The target is an HNH endonuclease signature motif containing protein from Halobacteria.

Target sequence: MSAEFRRAVFERFEHRCPLSGIEHADLLTVSHILSRADHQQLAEDIENVVLLDWTHHVAFDAGLWTFDESGRIWLNPEFETASESLQRSLTGRHGEKVEELSLVADEHIEQHNAALDWWPPR

Starting minibinder sequence: MSFKFLELALEIFDLLMMEISSTEMSEELEKNAKELFESLKKFMDAYLSGEDVEEDVEIFLNAVSKVASDDDIDEDVKKEVAEKLIELAKLEQ

Structure prediction before any mutation:
Amino acid sequence: MSAEFRRAVFERFEHRCPLSGIEHADLLTVSHILSRADHQQLAEDIENVVLLDWTHHVAFDAGLWTFDESGRIWLNPEFETASESLQRSLTGRHGEKVEELSLVADEHIEQHNAALDWWPPR
Amino acid sequence: MSFKFLELALEIFDLLMMEISSTEMSEELEKNAKELFESLKKFMDAYLSGEDVEEDVEIFLNAVSKVASDDDIDEDVKKEVAEKLIELAKLEQ
């Protein structure tokens, strides 16, 4: 990933994770909606990425949460947590719209979600 | 590895990440935190690829221990991490 692209992604998401609000660059990663391994032509597509902290990034990649084309949060129905921190930043936000997530192109998140075994939600 | 194991690992990681985000990092904590992030990603990538995760989990748990033992980490966070590590150990049996 080029330094120019990384900088553009950070600027697009105001240098923070839109779920946790974390602003420490070392705690943030450029998260691909459609993976670089399977979609090399989208590796530097600005509409195929979200800036996330490492916790939300890993949870997204593991299929524990996703979002829809309106930026609304959806949790894997089997995912439960007793962690108050995760409840505040993720599981407690189920159904909430997060405006910054709408920066992802509809077609990318729709394709991602179609591959989830729990999508669409009941 | 069970879905509950994944959830507990993520909870442990989030506790430490949120603590680090609110703490002024020494050079040693910064180094150990980077190792923690990389070990979680590697463990999770192996899990998602259907690979044997046993070694990657051991590396992750060692990285957790290094960060959680740092003097800059709040004692209540250390206690909560320790409790979750006990829960994880029960799942490995």
């Amino acid at each position: 990933m080029s330094a120019e692209f990384r900088r553009a992604v950070f600027e697009r998401f105001e240098h923070r994770c839109p779920l946790s609000g974390i602003e420490h660059a070392d705690l943030l990663t450029v998260s691909h909606i459609l993976s670089r391994a399977d979609h090399q032509q989208l590796a530097e597509d600005i509409e195929n990425v979200v800036l996330l902290d490492w916790t939300h990034h890993v949870a997204f990649d593991a299929g524990l949460w996703t979002f829809d084309e309106s930026g609304r949060i959806w949790l894997n129905p089997e995912f439960e947590t007793a962690s108050e921190s995760l409840q505040r930043s993720l599981t407690g936000r189920h159904g909430e719209k997060v405006e910054e997530l709408s920066l992802v192109a509809d077609e990318h998140i729709e394709q991602h979600n179609a591959a989830l075994d729990w999508w669409p939600p009941r | 590895m069970s879905f509950k194991f994944l959830e507990l690992a993520l909870e442990i990681f989030d506790l430490l990440m949120m603590e680090i985000s609110s703490t002024e990092m020494s050079e040693e904590l910064e180094k150990n935190a980077k190792e923690l992030f990389e070990s979680l990603k590697k463990f999770m990538d192996a899990y998602l690829s259907g690979e044997d995760v046993e070694e990657d989990v051991e590396i992750f748990l060692n990285a957790v221990s290094k960060v959680a033992s740092d003097d800059d980490i709040d004692e209540d966070v250390k206690k909560e991490v320790a409790e979750k590590l006990i829960e994880l150990a029960k799942l490995e049996q």

All structures and outcomes described here come from model predictions, and none has been measured experimentally.

The S21P mutant is predicted to bind the target far worse than the starting design. S21, in the binder's first helix, rests against target I22, whereas proline makes no stable contact there. Binder M17 also loses target I22 and D53, and binder L6 loses target L64. Proline lacks the backbone NH that a helix needs for hydrogen bonding, so a distorted helix may explain these wider losses.

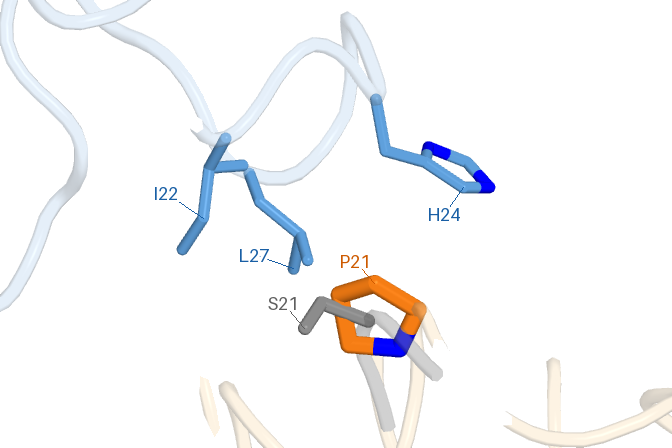
S21P near target I22, H24 and L27, with the old side chain in gray, the new one in orange and target residues in blue. Throughout, dashed lines are the polar contacts of just the one model drawn; the text counts only contacts that most of the models share.

The L10E/L40Q mutant is expected to bind much more weakly than the starting design. L10, in the first helix, originally contacts target T55, and L40, in the second, contacts target V58. The mutant cannot be placed on the target with confidence. Burying a charge and a polar amide in place of leucines is probably costly, although the two effects cannot be separated.

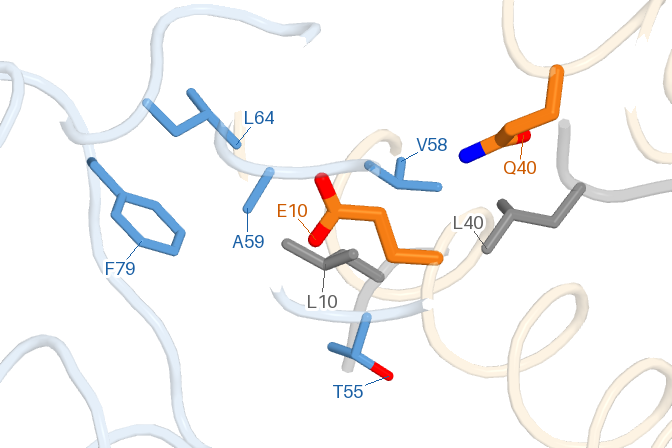
L10E/L40Q with target T55, V58, A59, L64 and F79.

D14T is strongly unfavorable for predicted binding. The first-helix aspartate hydrogen-bonds to target S85 and lies against T55 and L86. Threonine still touches these residues, but its hydrogen bond goes to T55 instead, and binder M17 loses target I22. A short side chain that branches close to the backbone may be poorly shaped to bond with the target serine.

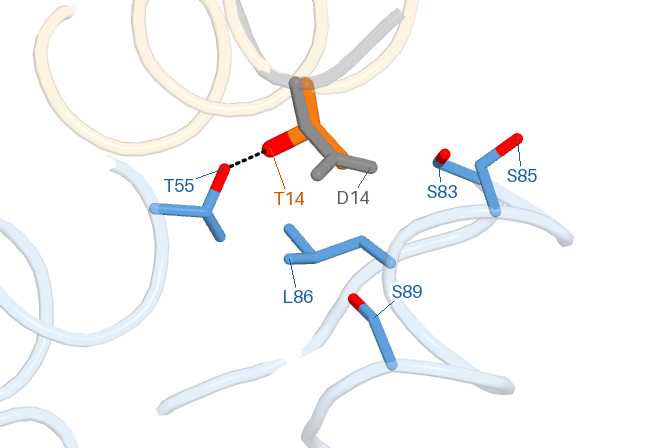
D14T with target T55, S83, S85, L86 and S89.

For the F13R mutant, the modelled interface is far worse. F13, in the first helix, packs against target W54 and T55, and with arginine no reliable binding arrangement emerges. A flexible, charged side chain is probably a poor replacement for a ring that fits this largely nonpolar surface.

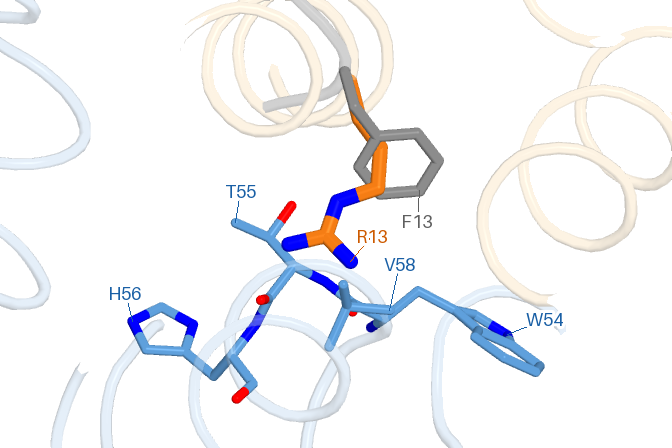
F13R, overlaid on the earlier design's pose, with target W54, T55, H56 and V58.

The I20L mutant is predicted to bind more strongly than the starting design. Isoleucine at this first-helix position only grazes target L27, while leucine packs against it. Binder D14 gains a hydrogen bond to the backbone of target L86, though binder M17 loses target I22 and T55. Leucine branches farther from the backbone and favors helices, which may help it reach the nonpolar L27. This mutant becomes the running best.

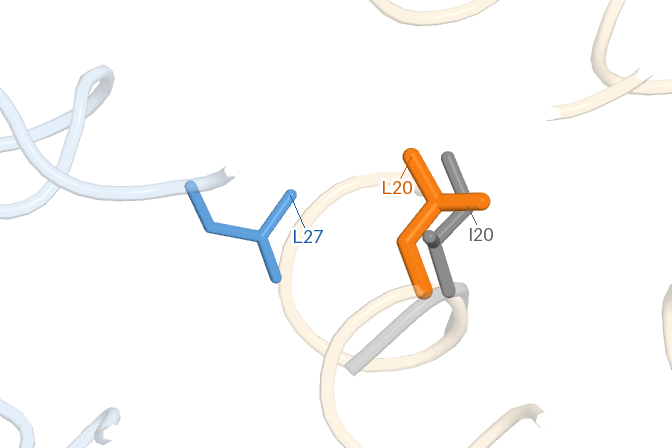
I20L with target L27.

F13P/D14G carries a large predicted penalty relative to the running best. Both new residues only brush target T55. Position 13 no longer covers target W54, and position 14 loses its hydrogen bonds to target S85 and the L86 backbone. Nearby contacts shift as well: binder E7 trades target F79 and E80 for T81, E11 bonds to target S83, and L6 leaves target L64. The substitutions remove interface side chains and put two helix-disrupting residues side by side, so either could be responsible.

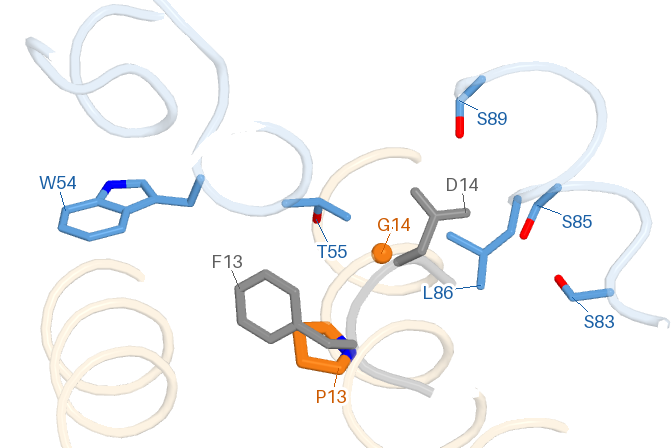
F13P/D14G with target W54, T55, S83, S85, L86 and S89.

For the L10F mutant, the computed interface is better. In the running best, L10 touches target T55, F79 and L86, whereas phenylalanine settles against V58, A59 and L64. The ring appears to fill this hydrophobic pocket well enough to offset losses elsewhere: binder E11 packing with target T81, the bond from binder D14 to the target L86 backbone, and binder K41 packing with target W54. The running best now carries L10F/I20L.

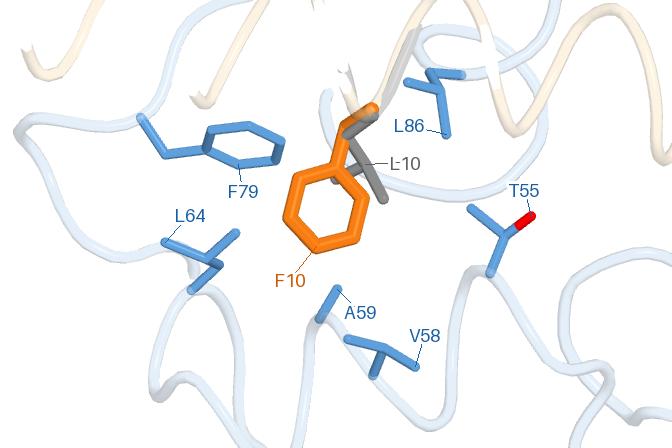
L10F with target T55, V58, A59, L64, F79 and L86.

The F3M/M18Q mutant is expected to bind about as strongly as the running best. F3, near the start of the first helix, contacts target L64, E78 and F79, and methionine retains only E78. Farther along that helix, position 18 skims target I22 and S85 as either methionine or glutamine. The F3 ring seems dispensable when methionine takes its place, but neither substitution is carried forward from this mutant.

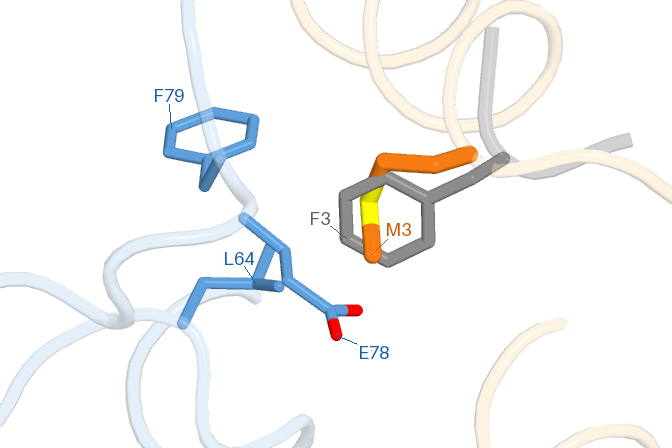
F3M with target L64, E78 and F79.

L6V/F13W is highly unfavorable in the prediction. Valine at position 6, in the first helix, loses the contact that leucine makes with target L64. Tryptophan at position 13 still packs against target W54 and T55 and adds a hydrogen bond to T55, but binder D14 loses target T55 and binder L20 loses target L27. The larger ring may displace the helix, or the shorter valine may leave a gap; the pair does not show which matters more.

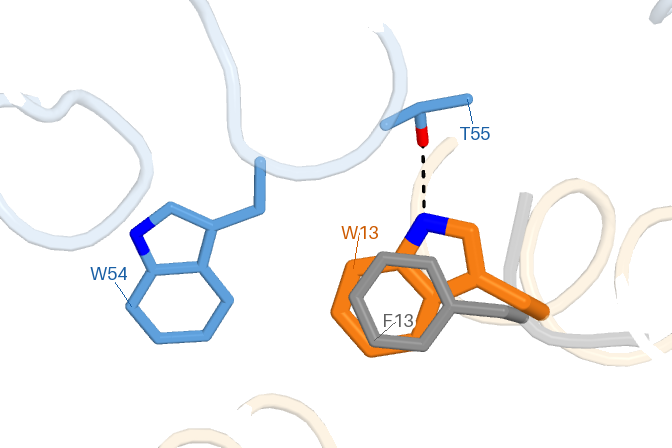
F13W with target W54 and T55.

For the F37H mutant, the interface is predicted to be worse. F37, in the second helix, lies against both L27 and W54 of the target. Histidine keeps W54 and hydrogen-bonds to it, but leaves L27. Binder K41 loses its salt bridge to target D61 and binder M17 loses target D53, while binder E11 regains target T81. The new bond apparently does not compensate for a smaller, more polar ring on this hydrophobic patch.

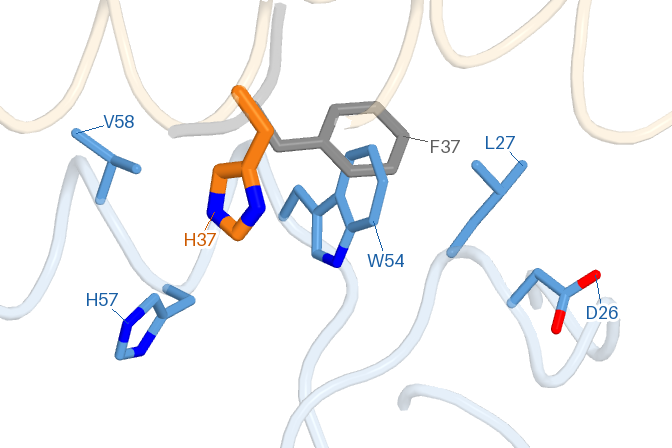
F37H with target D26, L27, W54, H57 and V58.

The M17S mutant binds far more weakly in the model. In the running best, M17 extends from the first helix to target L27, D53 and W54. Serine makes only glancing contact with target I22, L27 and T55. The likely cost is the loss of a long, adaptable nonpolar side chain that covers this part of the target.

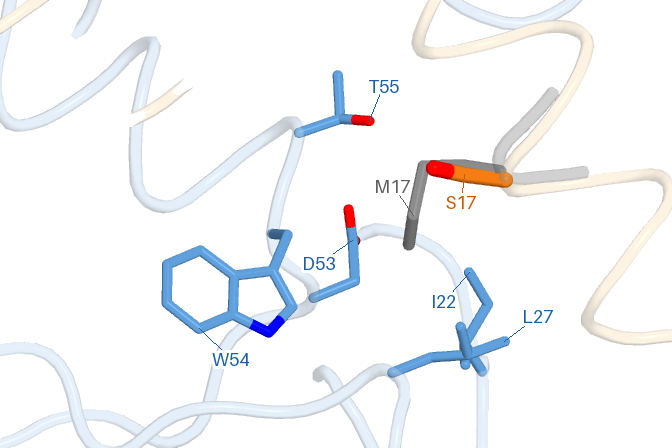
M17S with target I22, L27, D53, W54 and T55.

M18Q alone has essentially no effect on predicted binding. Both side chains sit at the margin of the interface, just reaching target I22 and S85, which probably explains why a polar residue is tolerated. The contact between binder L6 and target L64 disappears without an evident penalty. The running best remains L10F/I20L.

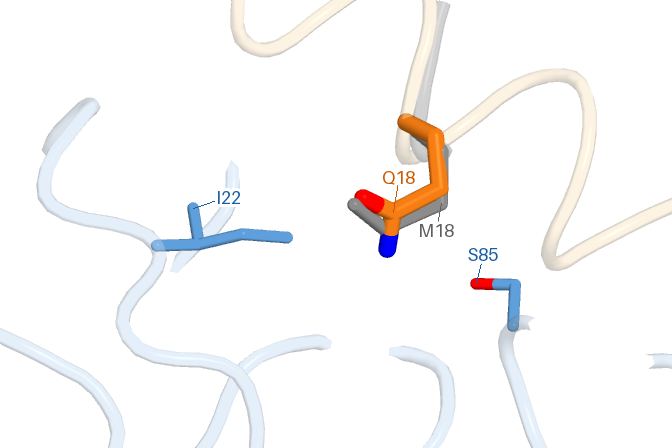
M18Q with target I22 and S85.

For the F10Y mutant, the computed interface is far worse. F10 nestles against target V58, A59 and L64, but with tyrosine the model finds no dependable placement for the binder. The only chemical difference is a hydroxyl group, which suggests that the pocket lacks either the room or a hydrogen-bonding partner for it.

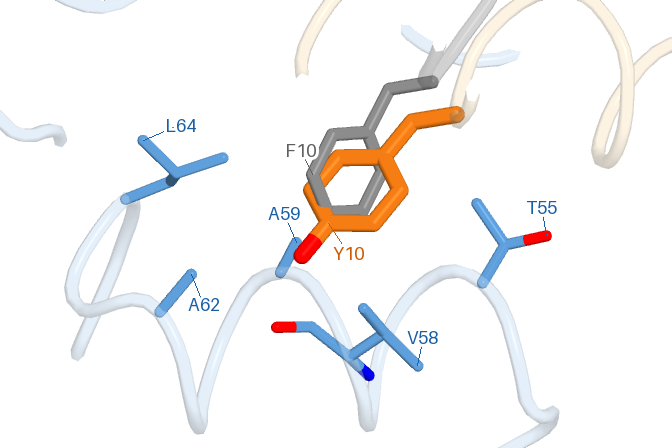
F10Y with target T55, V58, A59, A62 and L64.

The F3A/F10T mutant is predicted to bind much more weakly than the running best. It removes the ring that contacts target L64, E78 and F79 along with the ring that contacts V58, A59 and L64, and the resulting complex is uncertain. Small side chains probably leave this hydrophobic region uncovered, although neither substitution is tested alone.

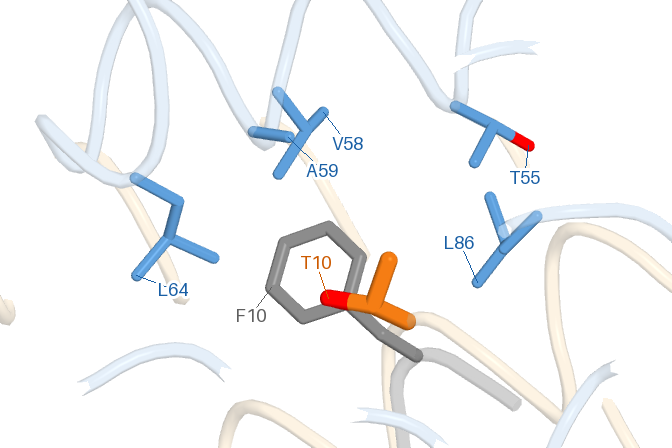
F10T with target T55, V58, A59, L64 and L86.

L20I/K41G is strongly unfavorable for modelled binding. The pair gives up the leucine that packs against target L27 and the second-helix lysine that forms a salt bridge with target D61, and no trustworthy complex is obtained. Isoleucine is already the less favored residue at position 20. Glycine may add to the damage by removing the charge pair and loosening the helix, but its share is unknown.

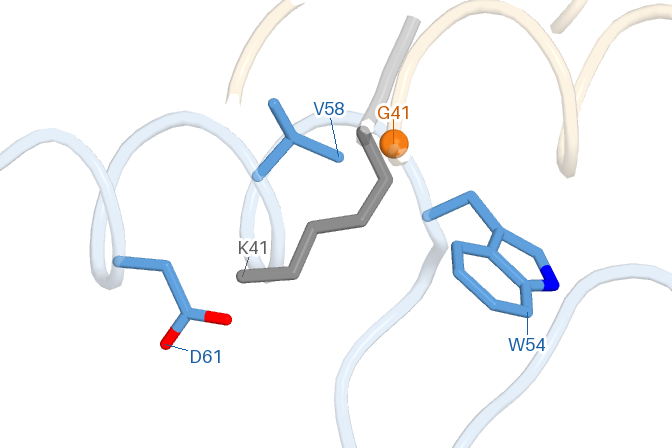
K41G with target W54, V58 and D61.

For the F10W mutant, the interface is expected to be far worse. With tryptophan replacing the phenylalanine that meets target V58, A59 and L64, the binder has no well-defined position on the target. Taken with F10Y, this suggests that the pocket accepts phenylalanine but not a larger ring bearing a polar group.

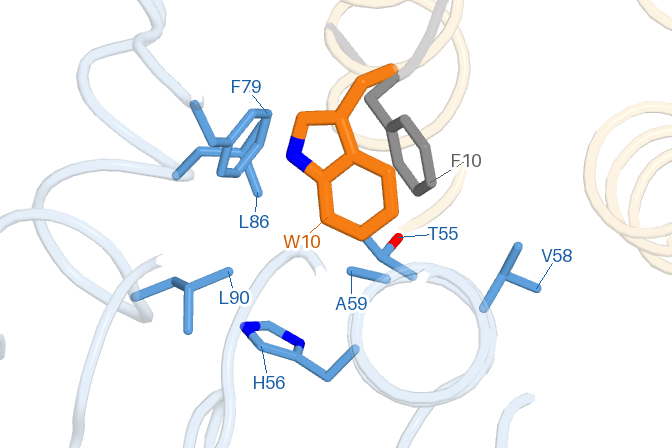
F10W, overlaid on the earlier design's pose, with target T55, H56, V58, A59, F79, L86 and L90.

The F3M/E7V mutant is predicted to bind more strongly than the running best. Methionine at position 3 keeps target E78 and F79 but not L64. At position 7, in the first helix, valine gives up the glutamate's hydrogen bond to the target E80 backbone, keeps contact with F79 and E80, and adds T81. Binder F10 now reaches target F79, and binder D14 packs against target S85 and regains its bond to the L86 backbone. In exchange, D14 leaves target T55, M17 leaves target D53, and E11 loses a bond to the target A82 backbone.

Valine may suit this target loop because it offers nonpolar surface to F79 and removes a negative charge near E80. The neutral result for F3M/M18Q points toward E7V as the source of the gain, but E7V is not tested alone. Both substitutions join the running best.

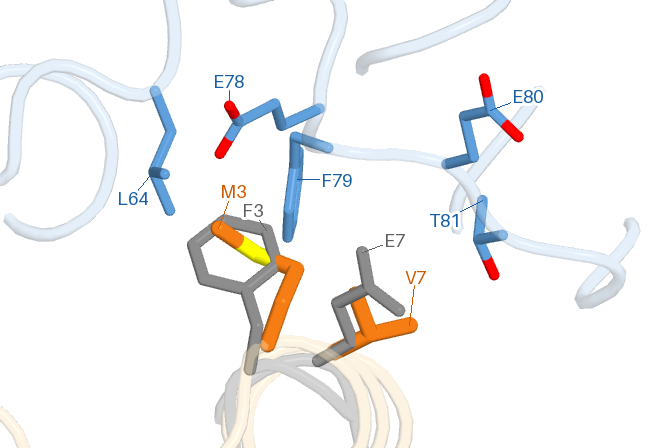
F3M/E7V with target L64, E78, F79, E80 and T81.

D14N/L48V leaves predicted binding about the same. Like aspartate, asparagine hydrogen-bonds to target S85 and S89 and touches L86. It bonds to the backbone of S85 rather than L86 and adds a bond to T55. At position 48, in the second helix, valine keeps the leucine's contact with target A62. Binder M17 trades target I22 for D53, and binder M3 loses target F79. Position 14 thus seems to depend more on shape and hydrogen bonding than on charge. Neither substitution is retained.

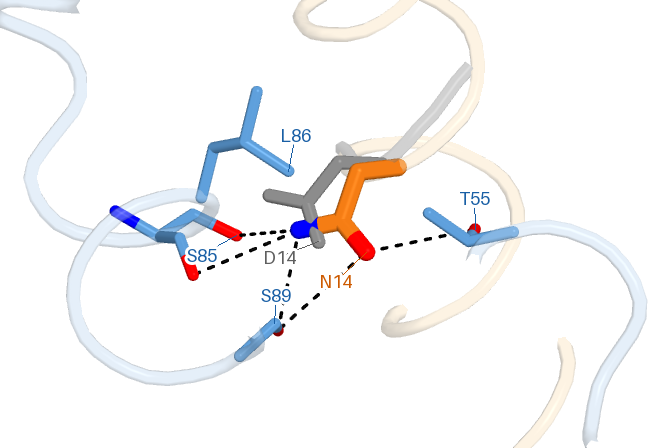
D14N with target T55, S85, L86 and S89.

The best design overall carries F3M/E7V/L10F/I20L. It has a confidently modelled interface and is predicted to bind far better than the starting design.

Final sequence: MSMKFLVLAFEIFDLLMMELSSTEMSEELEKNAKELFESLKKFMDAYLSGEDVEEDVEIFLNAVSKVASDDDIDEDVKKEVAEKLIELAKLEQ

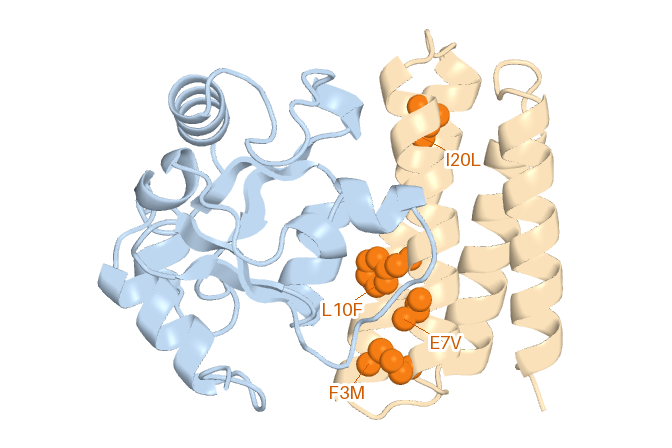
The final complex, with the target in pale blue, the binder in pale orange and the side chains that differ from the start as orange spheres.

For this target, the predictions favor a closely fitted hydrophobic face along the binder's first helix, supported by the second. Binder position 10 does best with phenylalanine, set among target V58, A59, L64 and F79. Target I22, L27, W54 and T55 form another patch, covered by binder F13, M17, L20 and F37, with leucine preferred to isoleucine at position 20. Methionine at position 3 and valine at position 7 together suit the target loop from E78 to T81. Position 14 favors aspartate, or apparently asparagine, for hydrogen bonds to target S85 and S89. The best design also keeps binder E11 bonded to target T81, K41 paired with target D61, and L40 and M44 against target V58, though their individual contributions are not established. Position 18 tolerates glutamine, and position 48 appears to tolerate valine.

The predictions disfavor tyrosine or tryptophan at position 10, charged or small polar residues in the hydrophobic patches, histidine at position 37, threonine at position 14, and proline in the binding helix. Mutants that introduce glycine into either helix also fare poorly, though always alongside another substitution. A new hydrogen bond does not rescue the mutants that lose nonpolar packing, so the models favor preserving that fit first.